Scientist: What surface does the binder cover on our target, 3-methyladenine DNA glycosylase from Alphaproteobacteria?

Colleague: A patch of helices and adjoining loops, where exposed hydrophobic side chains lie among acidic and basic ones. Structures and outcomes here are all computed, so each verdict reflects a predicted interface, not a measured affinity.

Scientist: The target sequence is MRDFAEIEAIAVGRKGAGMLEGLIQPVAVEELAAKPLSVWLEAMAKAIFQAGFSWSVIDAKWPGVQAAFAGFDPGKLALWHDDDMARLLADPGIVRNGAKISAVLENAVFLMALQGETGDAAGHLAHWPGADQAGFLALLGKRGARLGGNTGQRVCRMVGRDSYVLSDDVVKRLVIEGVIEGPPSSAKAMGRVQAAFNLWADQSGRSLAQISQILAQSVD

The starting binder is SKEEVEEIKIIMIKIIAYLYSKVRKLKKIYPDDENKKILEKLENIIDMLNYLFEEIIDELKKLAK

In silico complex, binder last:
């Protein structure tokens, strides 16, 4: 496994040093902790609706989606049931994918359960250690609805939580470096990804998001 | 008639909403990863059923015109 300075040099050689000026700046943990759960639920909904679909169509419809879901207040949505589901399925202002609509309601229940368990779900999510980002993503994938794979990583990018995004190009670099053998799908493979990112963060002082961006630019 | 097509559409939407709501309740009862995958497949089947219901409504609207 190359040191991060070597990988960064490859990316700079391919794209020029100007690439480093466009790196993502994650939101400070204190700012993230202050975001209401409705921000998290809205990001979850958007990432779910965008998955495998036109992002521009989703973005254009988003004001109607916000209104249809009562501004993504998880306390309200957690109380919704089949009459509310029928209303949503009949709403022409949203993308009427029933499984995705149902997942939004489930994630409201998930966030309210987390609030009951921790006393501060937003703080709990914000203070989850970056050195265990794989564990954070596992929480979303196991206890949330339809938040597995890169969808949970997209949620992080939307709310400003520091995270890698394991794009095809990032996975290519990880395979070249011997970290994984292909797209990671097991807890063990995600553990190896996390360990590599932790080492590279230590070497470079860069965030997980920035390392992810540089890895993506280091391959053809 | 247009009134009859709209009545059928409302019934179909209520059936679909009920099915999604039942799956959500089943996910609470069976929270393990194996059953969660099964129930997500069931949601995908309900998606297909809803698509077919919309096709039926579209064809019925042609008759009502």
């Amino acid at each position: 496994m190359r040191d991060f300075a070597e990988i960064e040099a490859i990316a700079v050689g391919r794209k020029g040093a100007g690439m480093l000026e466009g790196l993502i700046q994650p939101v400070a943990v204190e700012e993230l902790a202050a975001k209401p759960l409705s921000v998290w639920l809205e990001a979850m909904a958007k990432a779910i609706f965008q998955a495998g679909f036109s992002w521009s169509v989703i973005d254009a419809k988003w004001p109607g989606v916000q209104a249809a879901f009562a501004g993504f207040d998880p306390g309200k949505l957690a109380l919704w049931h089949d009459d509310d589901m029928a209303r949503l399925l009949a709403d022409p202002g949203i993308v009427r994918n029933g499984a995705k609509i149902s997942a939004v309601l489930e994630n409201a229940v998930f966030l309210m359960a987390l609030q009951g368990e921790t006393g501060d779900a937003a703080g709990h999510l914000a203070h989850w250690p970056g050195a265990d980002q794989a564990g954070f993503l596992a929480l979303l994938g196991k206890r949330g609805a339809r938040l597995g794979g890169n969808t949970g990583q997209r949620v992080c990018r939307m709310v400003g939580r520091d995270s890698y995004v394991l794009s095809d190009d990032v996975v290519k670099r990880l395979v070249i470096e011997g970290v994984i053998e292909g797209p990671p799908s097991s807890a063990k493979a995600m553990g190896r990804v996390q360990a590599a990112f932790n080492l590279w963060a230590d070497q470079s002082g860069r965030s997980l998001a920035q390392i992810s961006q540089i890895l993506a630019q280091s391959v053809d | 008639s247009k009134e009859e097509v709209e009545e059928i559409k409302i019934i179909m939407i209520k059936i679909i909403a009920y099915l999604y709501s039942k799956v959500r309740k089943l996910k609470k009862i069976y929270p393990d990863d194996e059953n969660k995958k099964i129930l997500e497949k069931l949601e995908n089947i309900i998606d297909m059923l809803n698509y077919l219901f919309e096709e039926i409504i579209d064809e019925l609207k042609k008759l009502a015109k």

How do they meet?

Colleague: The binder has 65 residues, so any higher number belongs to the target. Its first helix lays I13, I16, A17 and Y20 across the target's M85, A86, L89 and A90, with R24 and K27 near E106. Its second helix meets the loops, including R146. Each design is built on the best so far, the baseline, and compared with it.

Scientist: Does E43→Q improve predicted binding?

Colleague: No, it declines sharply. The binder's E43 sits near the like-charged E106 but forms a salt bridge with R146. Glutamine loses that bridge and only grazes the target, while Y20, R24 and K36 also lose contacts. With no other salt bridge to R146 in this design, the attraction seems to outweigh the repulsion.

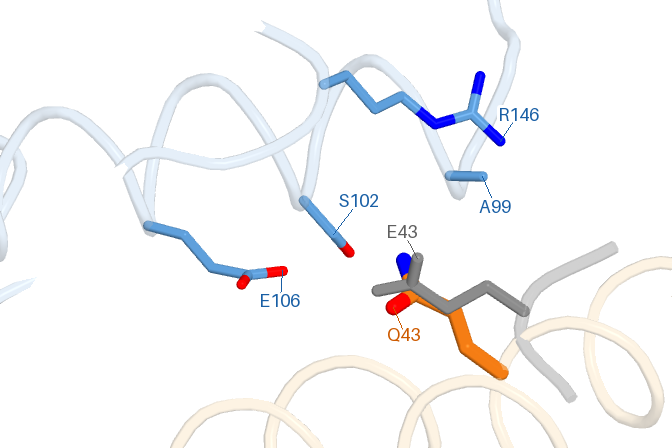
E43→Q is shown near the target's A99, S102, E106 and R146, with the old side chain gray, the new one orange and target residues blue. These views use one predicted model apiece and draw its polar contacts as dashes; the text counts only contacts that most of the models share.

Scientist: Describe the change in predicted affinity from A17→R + D47→W.

Colleague: It falls steeply, and the binder has no reliable placement. A17 nestles against M85 and A86, and D47 hydrogen-bonds to the backbone of A99. Both replacements are much bulkier, so crowding is plausible at either site.

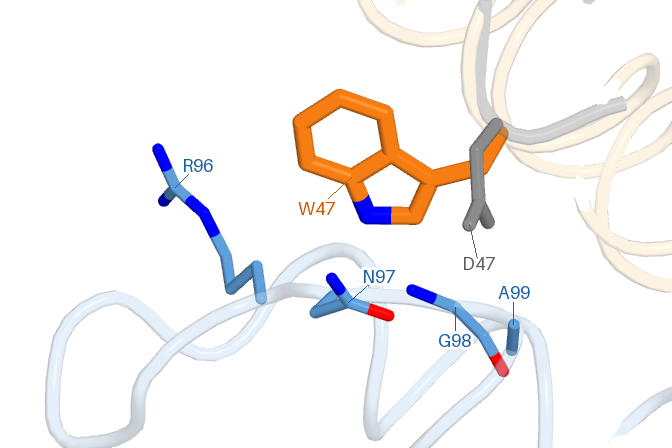
D47→W is overlaid on the baseline's pose beside the target's R96, N97, G98 and A99.

Scientist: Does A17→D + Y20→H + S21→N + E40→Y improve modelled recognition?

Colleague: No, it worsens greatly, leaving the binding position uncertain. A17 and Y20 normally cover hydrophobic surface around M85, which probably suits a charge and a smaller polar ring poorly. The swaps also alter S21, which bonds to D82's backbone, and E40, beside R146, so blame cannot be assigned.

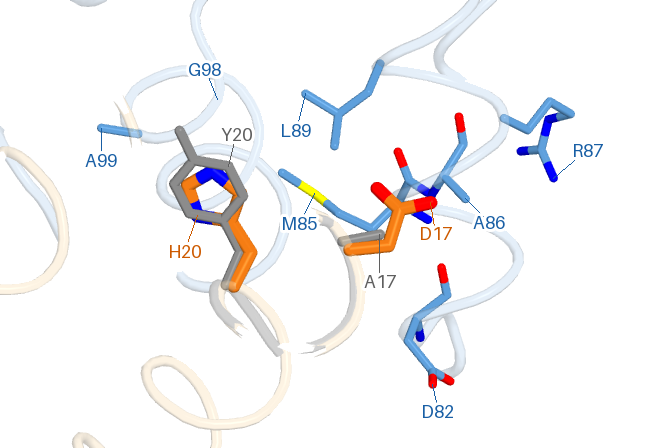
Y20→H and A17→D are overlaid on the baseline's pose near the target's M85, A86, L89 and G98.

Scientist: Would I13→A + I16→F + R24→V + D47→I be expected to lose grip?

Colleague: Yes, its predicted grip loosens greatly, and no dependable complex emerges. The swaps reshape the isoleucines lying against A86, L89 and A90. Valine and isoleucine side chains also cannot make the hydrogen bonds that R24 gives S102 and D47 gives A99.

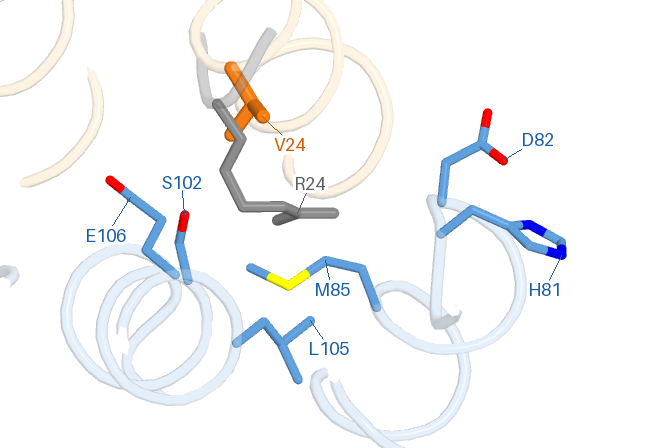
R24→V is shown near the target's S102, L105 and E106.

Scientist: Is E6→K + R24→K predicted to bind more or less avidly?

Colleague: Far less avidly. Position 6 stays clear of the target either way. R24 hydrogen-bonds to S102 and rests against L105 and E106, whereas lysine retains only E106. New contacts from Y20, S21 and E40 don't compensate. Arginine's reach and flat head may matter beyond its charge, though the swaps aren't separated.

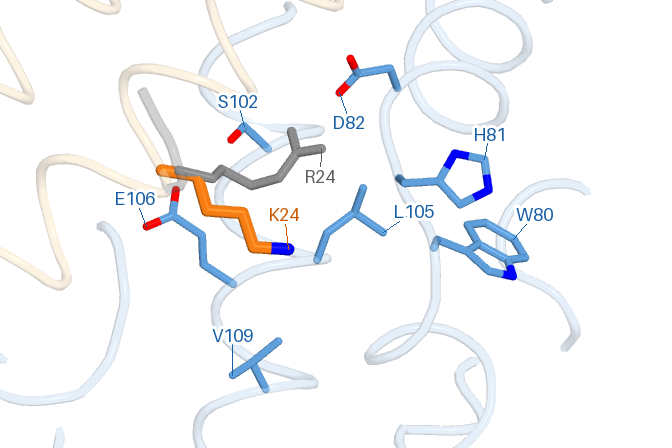
R24→K is shown near the target's S102, L105 and E106.

Scientist: Does E40→D improve computed binding?

Colleague: No, it declines. The binder's E40 has a backbone-mediated hydrogen bond with R146, while aspartate hardly reaches that residue. The charge is unchanged, so length or local geometry probably matters.

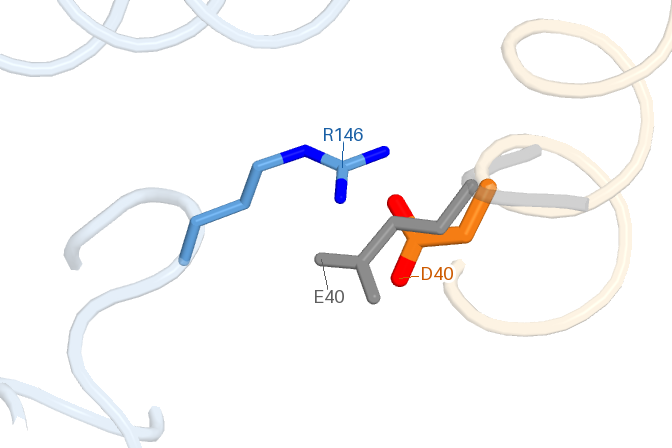
E40→D is shown beside the target's R146.

Scientist: What happens to predicted affinity with A17→Q + Y18→W + R24→I + D33→R?

Colleague: It drops a long way, with no trustworthy placement. Y18 and D33 only brush D82 and K142, though arginine would bring like charge near the latter. Enlarging the snug A17 and removing R24's bond to S102 are other suspects.

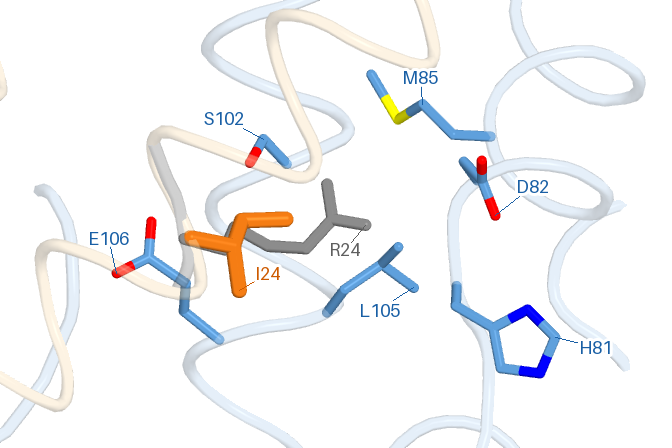
R24→I is overlaid on the baseline's pose near the target's S102, L105 and E106.

Scientist: Does R24→Y + D33→E + K36→D + D47→F give better predicted recognition?

Colleague: No, it is much worse, and the docking is uncertain. The binder's K36 donates hydrogen bonds to the backbone of G141, K142 and G144, which aspartate cannot do. Aromatic rings also replace the polar groups bonding to S102 and A99, so several anchors may go together.

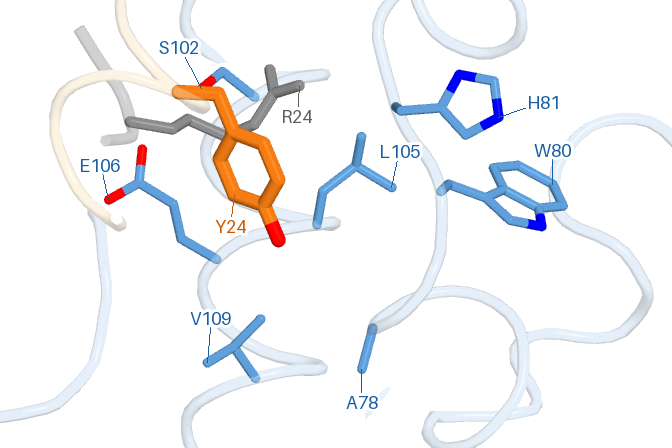
R24→Y is shown near the target's H81, S102, L105 and E106.

Scientist: Would I16→V + Y18→I + Y20→R + R24→P loosen the modelled grip?

Colleague: Yes, severely, with no convincing arrangement left. Valine shortens the reach toward L89, arginine puts charge where Y20 covers M85 and L89, and proline removes R24's bonding group and may distort the first helix. Any could contribute.

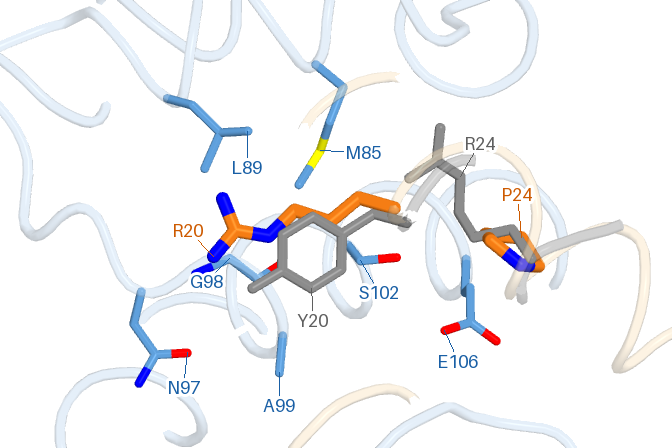
Y20→R and R24→P are overlaid on the baseline's pose near the target's M85, L89, S102 and E106.

Scientist: Should I13→Y + R24→M + K28→M + D47→Y bind more or less avidly?

Colleague: Much less avidly, by prediction. Y13 gains a hydrogen bond to R96, M28 leans on V109, and Y47 meets N97. However, position 24 loses S102, position 47 loses A99, and the bonds from E40 and N44 to R146 disappear. The new contacts apparently cannot replace that polar network.

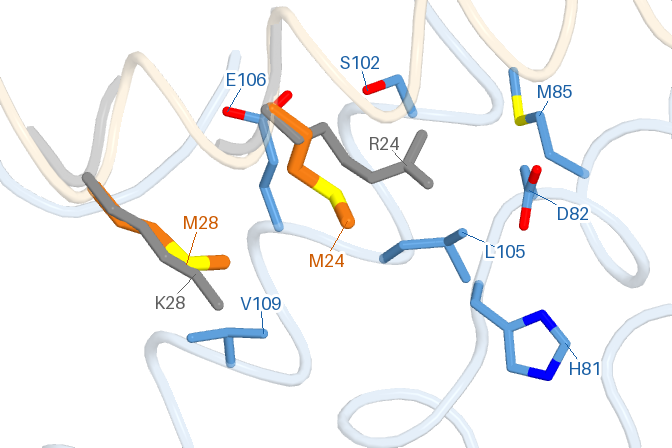
R24→M and K28→M are shown near the target's S102, L105, E106 and V109.

Scientist: Is predicted binding improved by A17→G + R24→H + D33→K + E40→R?

Colleague: No, it declines heavily, and the placement is unreliable. Positive charges replace acids near the target's K142 and R146, inviting repulsion. Glycine also removes A17's methyl group, and histidine lacks R24's reach. Their separate effects are unresolved.

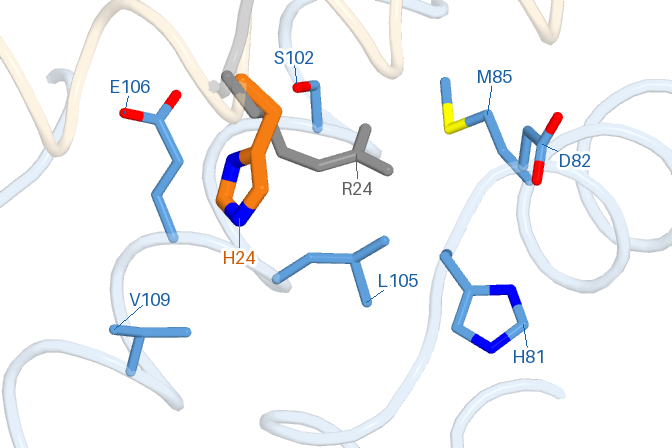
R24→H is overlaid on the baseline's pose near the target's S102, L105 and E106.

Scientist: Describe the effect of N50→F on predicted affinity.

Colleague: It rises, and this becomes the baseline. N50, on the second helix, only skims R96, whereas phenylalanine settles against L89. The ring probably helps by burying more of the hydrophobic patch that the first helix already borders.

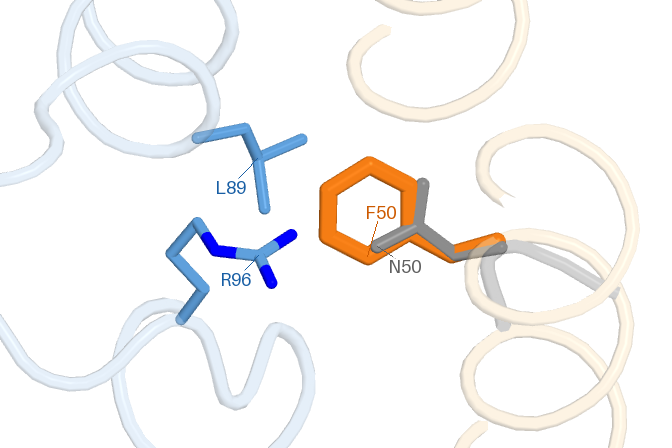
N50→F is shown beside the target's L89 and R96.

Scientist: Does A17→G alone improve modelled recognition?

Colleague: No, it worsens. Alanine fits against M85 and A86, while glycine makes only glancing contact, and a new bond from S21 to D82's backbone doesn't rescue it. The methyl group likely fills a small space and steadies the helix.

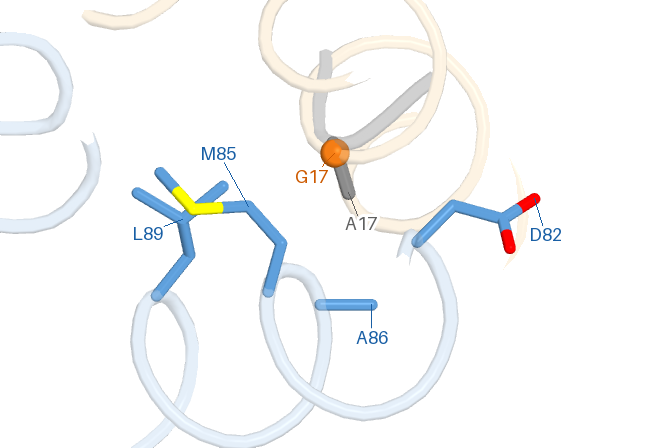
A17→G is shown near the target's D82, M85, A86 and L89.

Scientist: Would R24→L + K28→Y + E40→Q + E54→Q be predicted to lose grip?

Colleague: Yes, a great deal. Leucine keeps L105 and E106 but loses the hydrogen bond to S102, and Y28 finds no lasting partner. Q40 gives up the bond with R146, and Q54 gives up the baseline's salt bridge with R96. These polar losses probably add up.

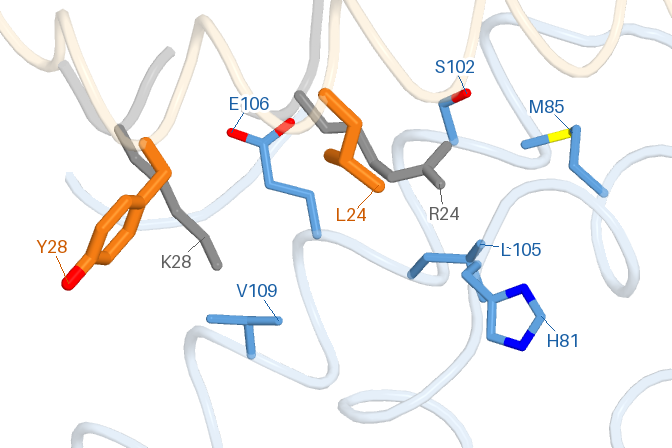
R24→L and K28→Y are shown near the target's S102, L105, E106 and V109.

Scientist: Is Y20→F + E43→Q + N44→D + F50→N expected to bind more or less avidly?

Colleague: About equally, so the baseline stays. Position 50 loses L89, and F20 trades L89 and S102 for A99. D44 turns a hydrogen bond with R146 into a salt bridge, while Q43 hydrogen-bonds to E106 and R146. Together the other swaps seem to offset losing F50, and Q43 may be tolerable because D44 now supplies the charge.

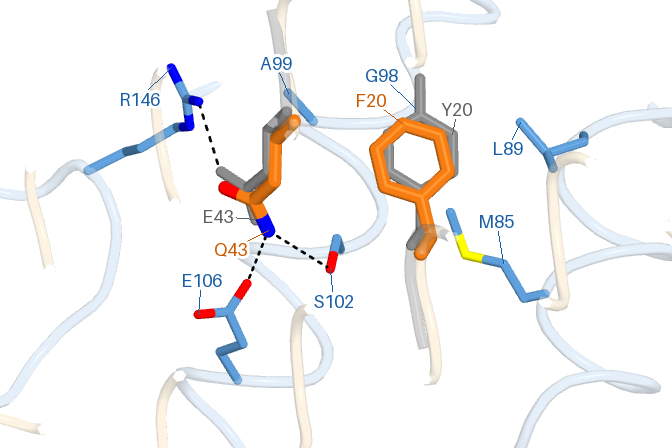
Y20→F and E43→Q are shown near the target's M85, A99, E106 and R146.

Scientist: Does I11→E + Y18→R + Y20→F + N44→D improve predicted binding?

Colleague: Yes, it improves, and all these swaps enter the baseline. Position 11 stays off the interface, and position 18 still just brushes D82. F20 lies against M85, G98 and A99, and D44 forms its salt bridge with R146, now with F50 retained. Those two are the likeliest contributors, though neither is isolated.

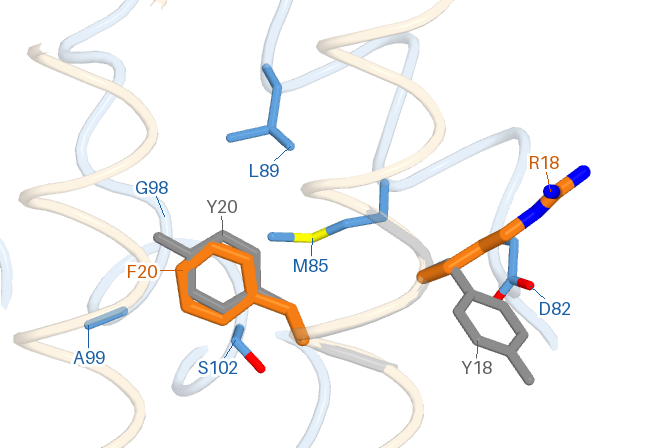
Y20→F and Y18→R are shown near the target's D82, M85, G98 and A99.

Scientist: How does R18→K change predicted affinity?

Colleague: It holds steady, so R18 stays. Both side chains are positive and only graze D82, suggesting that this edge position hardly distinguishes them.

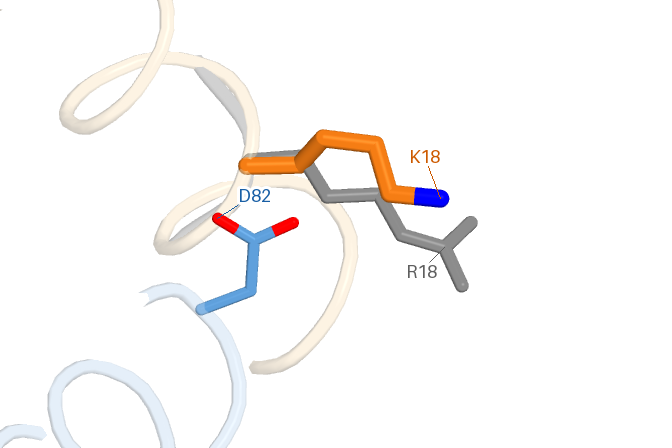
R18→K is shown beside the target's D82.

Scientist: Does E43→Q + D47→N confer better modelled recognition?

Colleague: Yes, it improves, and both are kept. Q43 gives up its salt bridge with R146 but replaces repulsion from E106 with a hydrogen bond. D44 still pairs with R146, which may explain the contrast with E43→Q in the starting binder. N47 keeps N97 and the bond to G98's backbone, though it loses the one to A99. F20 also regains L89, and R24 rests against S102 again. The credit belongs to the pair.

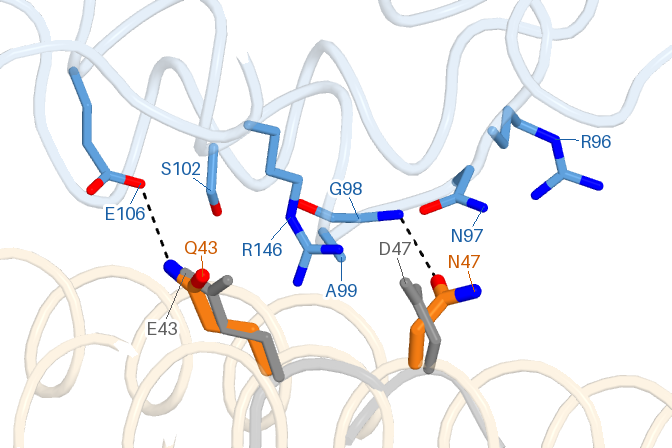
D47→N and E43→Q are shown near the target's N97, G98, A99, E106 and R146.

Scientist: Which design is best overall?

Colleague: That last one, predicted to be far better than the start, with a confidently modelled interface. It carries I11→E + Y18→R + Y20→F + E43→Q + N44→D + D47→N + N50→F.

Its sequence is SKEEVEEIKIEMIKIIARLFSKVRKLKKIYPDDENKKILEKLQDIINMLFYLFEEIIDELKKLAK

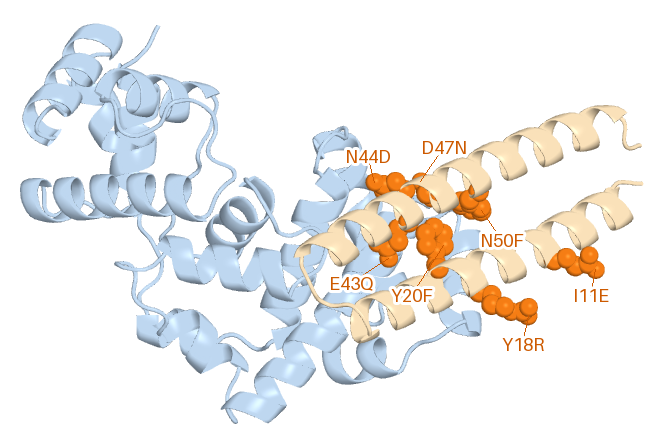
The final complex shows the target in pale blue, the binder in pale orange and the changed side chains as orange spheres.

Scientist: So what does this target want from a binder?

Colleague: The predictions favor hydrophobic cover around the target's M85, A86, L89 and A90, supplied by the binder's I13, I16, F20 and F50, with a small alanine at 17. Around that, they favor matched polar partners: R24 for S102, K27 and Q43 for E106, K36 for the backbone around K142, N47 for G98's backbone, E54 for R96, and E40 and D44 for R146.

They disfavor glycine at 17, shortening E40, and neutralizing position 43 without another salt bridge to R146. Designs that replace R24, enlarge A17 or put a bulky hydrophobic residue at 47 all fare badly too, though always with other swaps present, so those cautions are less certain.